Shaping a minibinder against a STAS/SEC14 domain-containing protein

The surface this binder covers is mostly helical, a mix of aromatic, aliphatic and basic side chains. It belongs to a STAS/SEC14 domain-containing protein from Motiliproteus.

The target sequence, possibly a single domain, is: MLMKLEQSSTGILGFLASGRLTDNDYKNFLIPAVKTAIDESGQVRLLFQLDGFRGWDIQAAWDDLIFGMEINRNVEKIAIVGDSRWEHWVARLVKALTHGEARHFSLDHVDDAWDWLED

The 94-residue starting minibinder is: GYTREEIVEEIKEEMRAILKEKFGFTDEEIAAAPEEEEYDPELGMILLEFPVGNIRSAALILNNDGEWNTAIFVKNKKTGDLELLLQETAPAEQ

Folding the sequences together gives this model.
Amino acid sequence: MLMKLEQSSTGILGFLASGRLTDNDYKNFLIPAVKTAIDESGQVRLLFQLDGFRGWDIQAAWDDLIFGMEINRNVEKIAIVGDSRWEHWVARLVKALTHGEARHFSLDHVDDAWDWLED
Amino acid sequence: GYTREEIVEEIKEEMRAILKEKFGFTDEEIAAAPEEEEYDPELGMILLEFPVGNIRSAALILNNDGEWNTAIFVKNKKTGDLELLLQETAPAEQ
């Protein structure tokens, strides 16, 4: 499941990711929201907070790879927030696939993640 | 089916062939380049990176339901271009 966080602002989008992310979560929620923000601002900075995150189905993993390629030049920073092994791996994959910076933050440092995205 | 070590070597050989045939690197340039591997057995995920010159080739390999699922892509560090080169599956050893 994906949900947009209330702290989102112009050019800085936050999302809460929980459970297994599906192809529908990407196609019908994440991708439209990020593309709209890129159309409005040219560049975006993203926060993903992972809470009870259980990974992807294979189709969702491919959609994430393809989406990362489409937006590669438009993403300046990505913050991954959480306390599990998943957050480290997601940050590592994002860093490999994008031009921008990617950082991992623990849940008790979520304010630092938002501050970093505002720099 | 392929063990983890066997699929990694197979994909590395495929990445080397791409660097040689598509991008024109010599055997010497490829042999001198670092190979990076990161593996998480709990998540069933392997990331391979093989940077040669301005080309960073990478493969994501996922174990799902008895199959290795692989995507190979390249990033041109000079232009920023990112290209998916192939997707393939292979049986995993259980």
């Amino acid at each position: 499941m994906l949900m947009k966080l209330e702290q989102s602002s112009t050019g800085i989008l936050g999302f809460l990711a929980s459970g297994r992310l599906t192809d529908n979560d990407y196609k019908n929620f994440l991708i439209p929201a990020v593309k709209t923000a890129i159309d409005e601002s040219g560049q975006v900075r993203l926060l993903f907070q992972l809470d009870g995150f259980r990974g992807w189905d294979i189709q969702a993993a491919w959609d994430d790879l393809i989406f990362g390629m489409e937006i590669n030049r438009n993403v300046e920073k990505i913050a991954i927030v959480g306390d599990s092994r998943w957050e480290h791996w997601v940050a590592r994959l994002v860093k490999a696939l994008t031009h921008g910076e990617a950082r991992h933050f623990s849940l008790d440092h979520v304010d630092d993640a938002w501050d970093w995205l505002e720099d | 089916g392929y063990t983890r070590e066997e699929i990694v070597e197979e994909i590395k050989e495929e990445m080397r062939a791409i660097l040689k045939e598509k991008f024109g690197f010599t055997d010497e340039e490829i042999a001198a380049a670092p190979e990076e591997e990161e593996y998480d057995p709990e998540l069933g995920m392997i990331l391979l990176e093989f940077p040669v010159g301005n080309i960073r080739s990478a493969a994501l390999i996922l174990n799902n339901d008895g199959e290795w699922n692989t995507a190979i892509f390249v990033k041109n560090k000079k232009t920023g271009d990112l290209e998916l080169l192939l997707q393939e599956t292979a049986p995993a050893e259980q």

Every structure and change in binding here comes from computation, not measurement. Each round mutates the binder's best version so far, the baseline, which is replaced only when a variant improves on it.

We begin with E49A+K75H, on binder strands 2 and 4, whose contacts are unknown because the starting design cannot be placed reliably on the target. Is this an upgrade for binding? No, it's a predicted downgrade. The variant cannot be placed either, so no contacts explain the result.

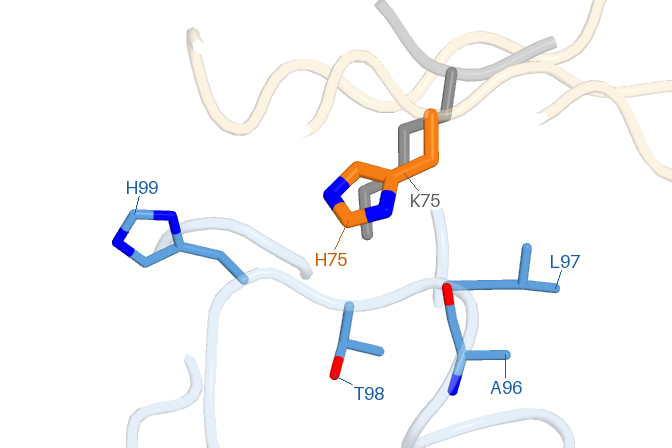
K75H with target A96, L97, T98 and H99; close-ups show the old side chain in gray, the new in orange and target residues in blue. Each close-up shows one of several predicted models, with close polar atoms joined by dashes; the text counts only contacts that most of the models share.

L82M changes a strand 5 leucine whose partners are likewise unknown. Is the binder improved by it? It appears so in the prediction, and L82M enters the baseline. A credible pose emerges, with M82 against target M69, N72 and L97. Methionine's longer, flexible chain may fit this patch better than branched leucine.

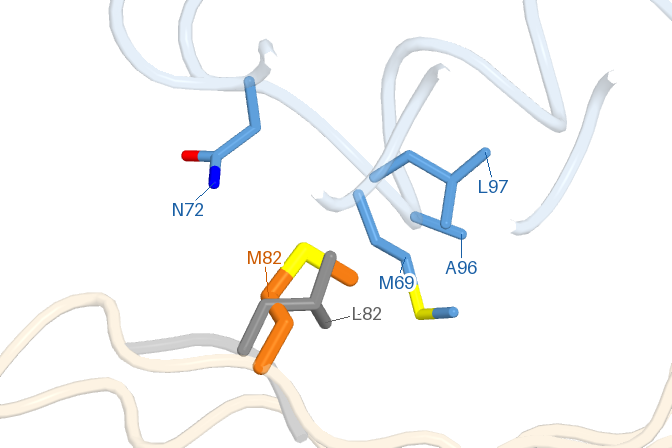
L82M with target M69, N72, A96 and L97.

D40W+L43F replaces an aspartate that pairs with target R85 and hydrogen-bonds to W89, and a loop leucine touching target R85, W86 and W89. Is it harmful or helpful? Neither, apparently: predicted binding holds level, and the baseline stays. The pose shifts, with W40 on target R92 and L93, and F43 on W86 and W89. New nonpolar contacts may offset the salt bridges to R85 lost at binder positions 40 and 42.

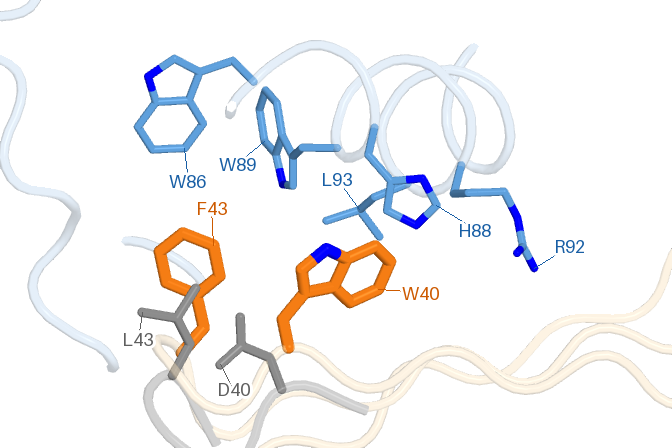
D40W+L43F with target W86, H88, W89, R92 and L93, the old binder laid onto the new pose.

Binder I46 grazes target W89, while N69 rests against target I58. True or false: I46W+N69E would outperform the baseline in binding. False, it is predicted to underperform badly. No dependable pose remains. The bulky tryptophan or a charge beside nonpolar I58 could be responsible, but their effects cannot be separated.

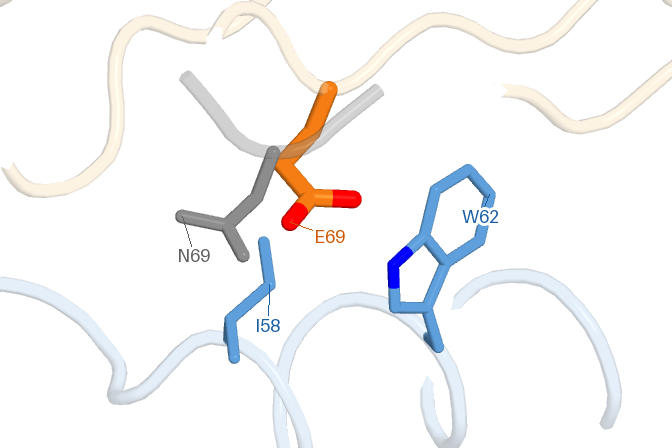
N69E with target I58 and W62.

L47W+F73W enlarges strand residues: L47 touches target W89 and R92, and F73 touches target L65, M69 and L97. What consequence would you predict for target engagement? Probably stronger engagement, the modelling says, and both mutations are kept. W47 extends its reach to target L93 and A96, while W73 retains the phenylalanine's partners. The broader rings may bury enough surface to outweigh the loss of binder D40's and E42's salt bridges to target R85.

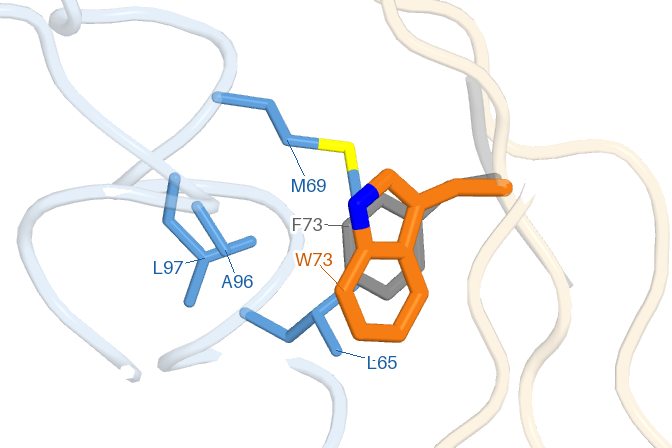
F73W with target L65, M69, A96 and L97.

N69Q+W73F lengthens the amide beside target I58 and restores the smaller ring against target L65, M69 and L97. Is it an upgrade over the baseline? No, it's a large computed downgrade. Q69 adds a hydrogen bond to target W62, but F73 loses target L65, and binder L62 and L84 lose target W62 and I66, respectively. This suggests the tryptophan matters, though N69Q may share the blame.

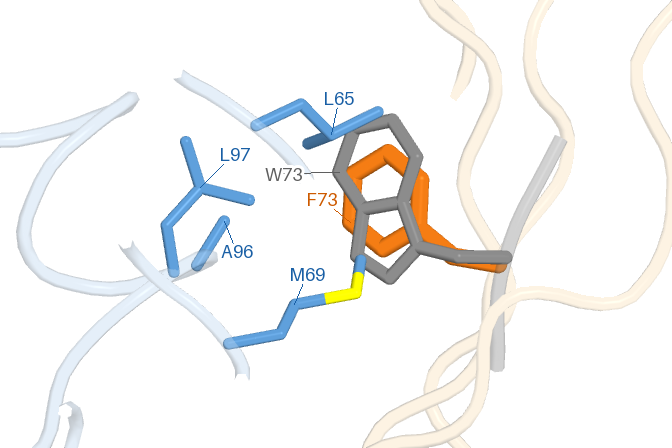
W73F with target L65, M69, A96 and L97.

Binder A71, on strand 4, sits against target W62, and loop residue T79 makes a backbone hydrogen bond to target R73. Is the binder improved by A71L+T79E? It appears not; predicted binding worsens sharply. E79 keeps the backbone bond, and L71 touches target I58, A61, W62 and L65, yet binder L62 loses W62. Leucine may crowd a close fit despite its extra contacts.

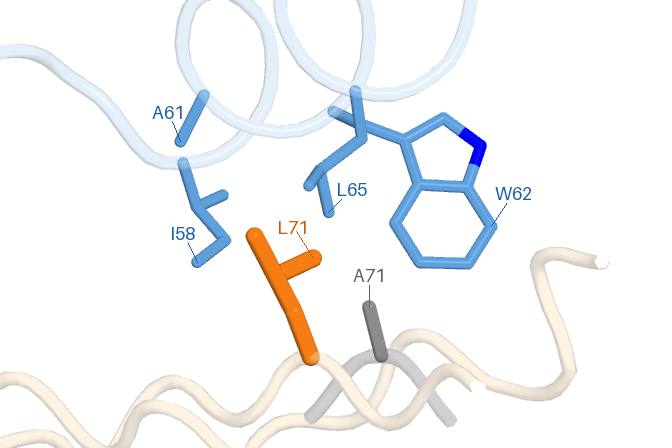
A71L with target I58, A61, W62 and L65.

A71T+M82V alters that same alanine and the methionine now lying against target M69, N72, L97 and T98. Is it harmful or helpful? Harmful, apparently, to modelled binding. T71 touches target L65 instead of W62, binder L62 again loses W62, and V82 keeps only N72. Valine is probably too short to span its patch, and threonine may be too bulky for its own.

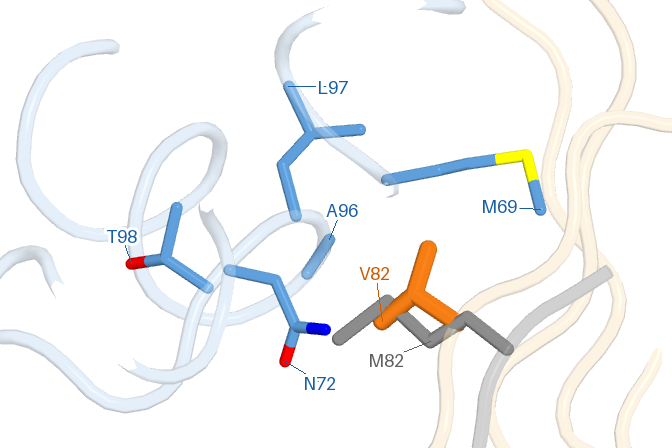
M82V with target M69, N72, A96, L97 and T98.

On strand 1, binder E38 hydrogen-bonds to target H88, touches W89 and forms a salt bridge with R92, while binder A71 still meets target W62. True or false: E38D+A71L would outperform the baseline. False, it is expected to underperform. D38 keeps H88 and R92 but loses W89, and L71 adds target A61 and L65. Binder L62 loses W62 whenever position 71 grows, which suggests crowding, although no round changes 71 alone.

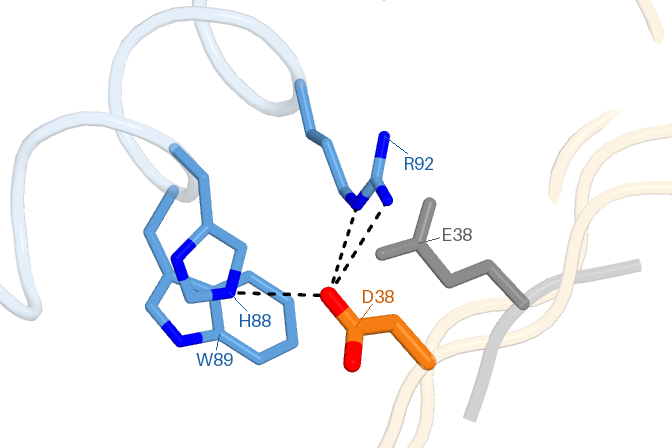
E38D with target H88, W89 and R92.

Binder M45, on strand 2, lies against target W86 and W89. What would M45N do to target engagement? Probably weaken it greatly, according to the prediction. The variant has no trustworthy pose. A short, polar amide is presumably a poor cover for tryptophan rings, and since this mutation comes alone, the loss traces to position 45.

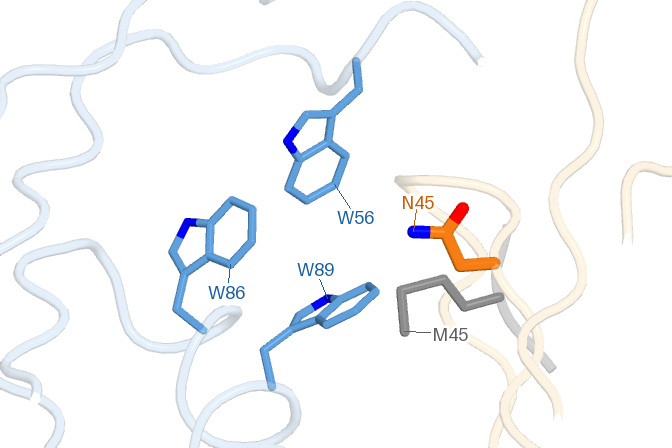
M45N with target W56, W86 and W89.

T70S+D81N trims a threonine that only brushes target W62 and neutralizes an aspartate paired with target R73. Is it an upgrade for binding? No, it's a steep predicted downgrade. S70 still brushes W62, but N81 hardly reaches R73, and binder E38 loses target W89. The broken salt bridge is the likeliest cause, though it is not tested separately.

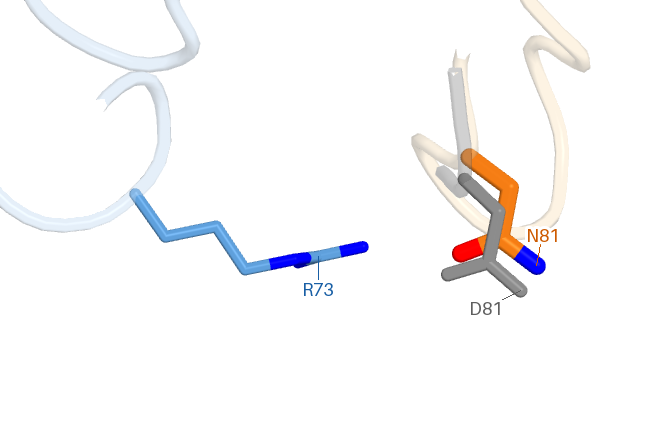
D81N with target R73.

Binder D40 now touches and hydrogen-bonds to target W89, and L43 leans on target R85 and W86. Is the binder improved by D40N+L43M? It appears not; computed binding worsens. N40 touches W89 without the hydrogen bond, and M43 trades R85 for target W56. Binder M45 and Q87 also lose target W86 and W62, respectively. Both the missing charge and the rearranged packing may contribute.

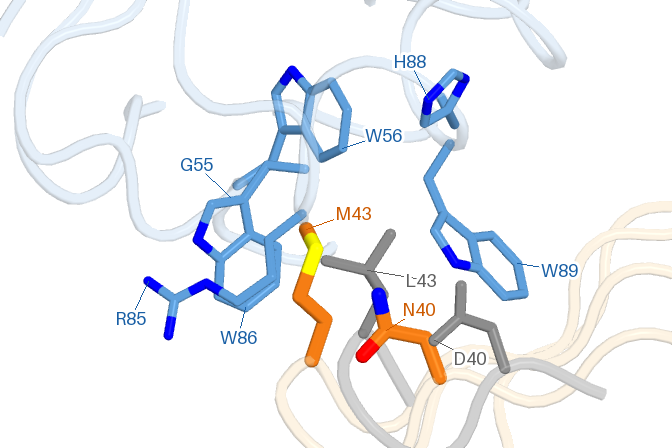
D40N+L43M with target G55, W56, R85, W86, H88 and W89.

D65Q+Q87Y replaces a loop aspartate salt-bridged to target R20 and a strand 5 glutamine resting on target W62. Is it harmful or helpful? Very harmful, apparently, to predicted binding. The binder can no longer be positioned with confidence, so lost charge pairing and a tyrosine crowding W62 are only guesses at the cause.

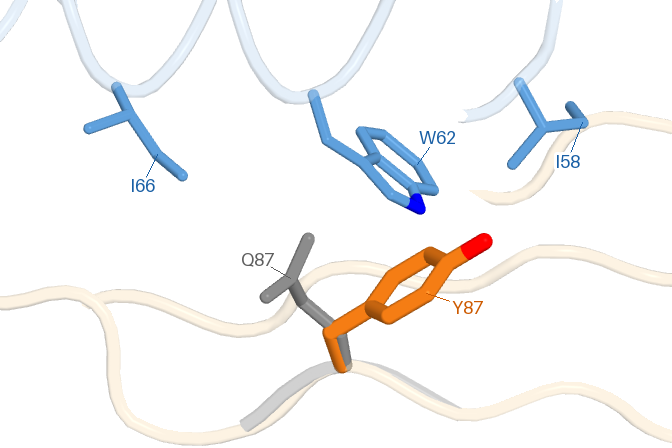
Q87Y with target I58, W62 and I66, the variant laid onto the earlier design's pose.

Binder M45 covers target W86 and W89, and K75 hydrogen-bonds to the backbone of target K95. True or false: M45I+K75R would outperform the baseline. True, it is predicted to do so by a wide margin, and both mutations carry forward. I45 keeps both tryptophans, R75 bonds to the backbone of target A96 and T98, and binder D40 and E42 regain their salt bridges to target R85. Isoleucine preserves the nonpolar character that asparagine lacks, while arginine may suit the exposed carbonyls at a helix end. Either or both could drive the gain.

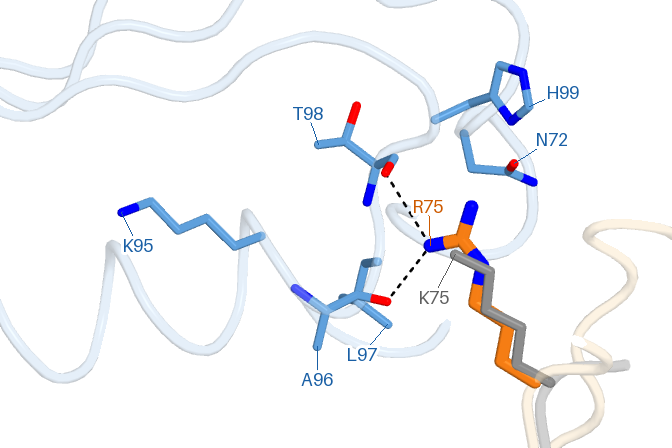
K75R with target N72, K95, A96, L97, T98 and H99.

E42D shortens the loop glutamate that lies along target R85 and pairs with its charge. What consequence do you expect for engagement? Probably weaker engagement, as modelled. D42 makes no lasting target contact, and binder D40 also loses its bridge to R85. The charge is unchanged, so reach seems to be what matters.

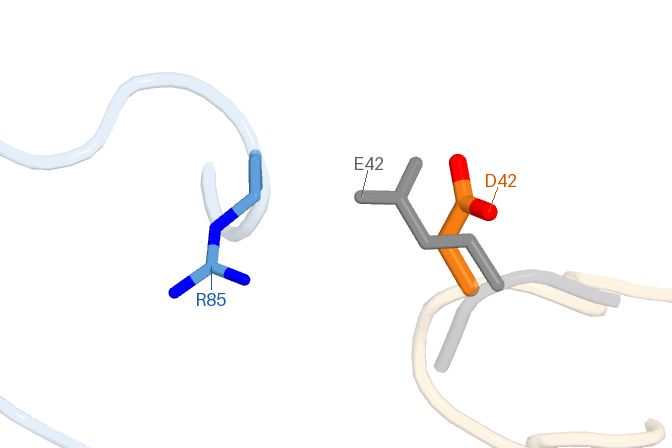
E42D with target R85.

On strand 3, binder N63 has no stable target partner, while N64 touches target I58. Is N63L+N64E an upgrade over the baseline? No, it's a sideways move in predicted binding, and is not kept. L63 still has no partner, and E64 retains I58 while adding a salt bridge to target R20. That bridge may only repay the cost of drawing charges away from water.

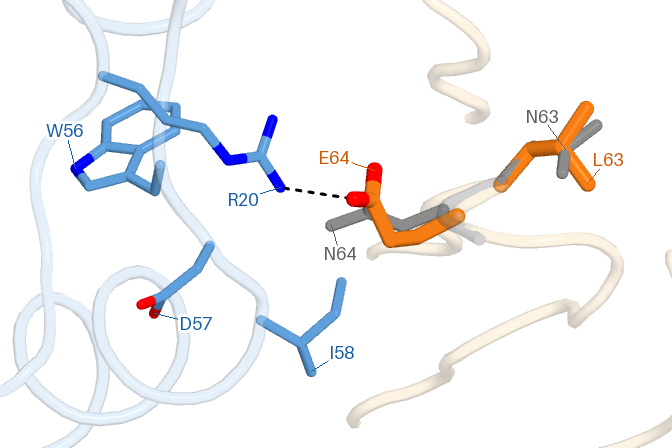
N63L+N64E with target R20, W56, D57 and I58.

Binder E38 engages target H88, W89 and R92, and M82 spans target M69, N72 and L97. Is the binder improved by E38S+M82S? It appears not; modelled binding worsens greatly. S38 hydrogen-bonds to H88 and R92 but gives up the salt bridge and W89, and S82 keeps only M69. Binder R56 also ends up near the like charge of target K95. Serine probably offers too little reach at either site.

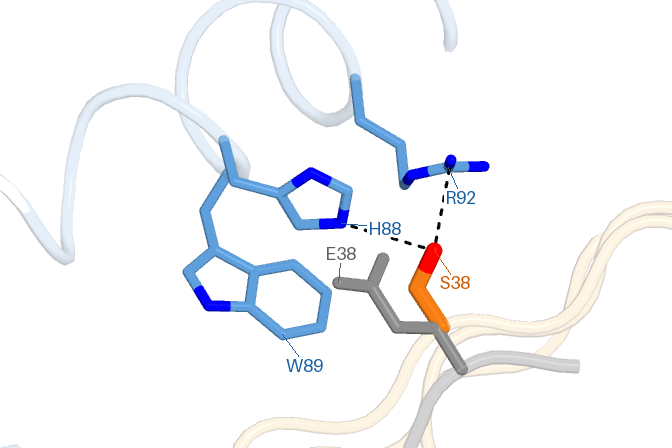
E38S with target H88, W89 and R92.

E35P+T70V changes a loop glutamate with no persistent target contact and the threonine skimming target W62. Is it harmful or helpful? Harmful, apparently, in the prediction. Neither new residue gains a partner, so direct contacts do not explain it. Neighboring binder E36 loses its salt bridge to target R92, perhaps because proline constrains the backbone leading into strand 1.

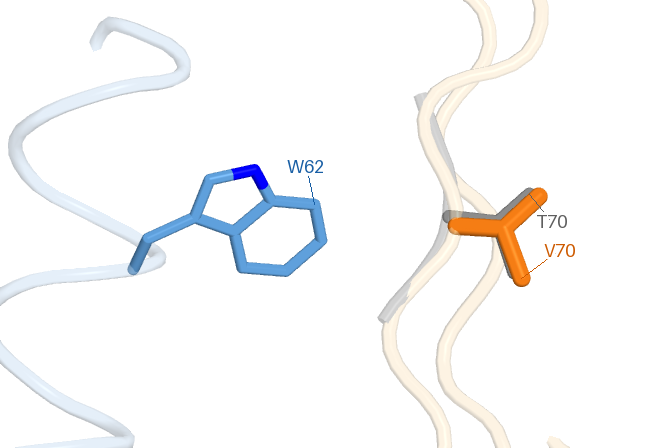
T70V with target W62.

The best design overall carries M45I+L47W+F73W+K75R+L82M. It has a confidently modelled interface and is predicted to bind far better than the start.

Its sequence is: GYTREEIVEEIKEEMRAILKEKFGFTDEEIAAAPEEEEYDPELGIIWLEFPVGNIRSAALILNNDGEWNTAIWVRNKKTGDMELLLQETAPAEQ

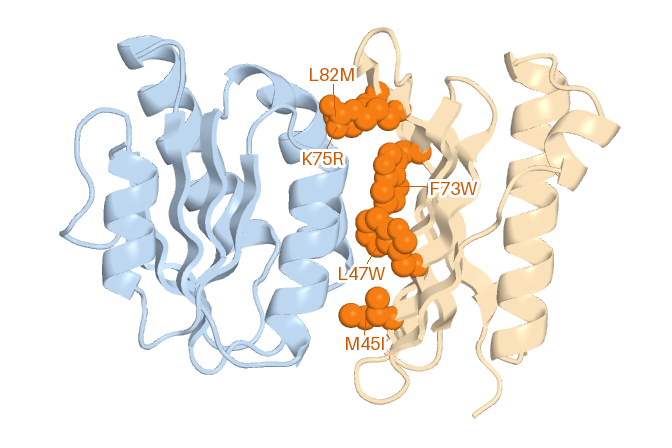
The whole final complex, with the target in pale blue, the binder in pale orange and side chains that differ from the start as orange spheres.

Against this target, the predictions favor a sheet that lays nonpolar side chains across the helices. Binder position 45 needs a hydrophobic residue, such as isoleucine, on target W86 and W89. Methionine is the best residue tried at 82, spanning target M69, N72 and L97. Tryptophans at 47 and 73, favored as a pair, cover the target patches around L93 and L65. Small alanine appears to suit 71, leaving room for binder L62 against target W62.

Around this core, the predictions favor acids that reach the target's arginines: binder E36 and E38 for R92, D40 and E42 for R85, and D81 for R73. Position 42 in particular needs glutamate's length. Arginine at binder position 75, favored together with I45, bonds to the target backbone at a helix end.

The clearest things to avoid in the binder are a small polar residue at 45 and a shortened acid at 42. Paired mutations also argue against shrinking 38, 73 or 82, enlarging 69 or 71, and neutralizing 65 or 81. Extra contacts alone do not ensure better predicted binding, especially when they displace existing ones.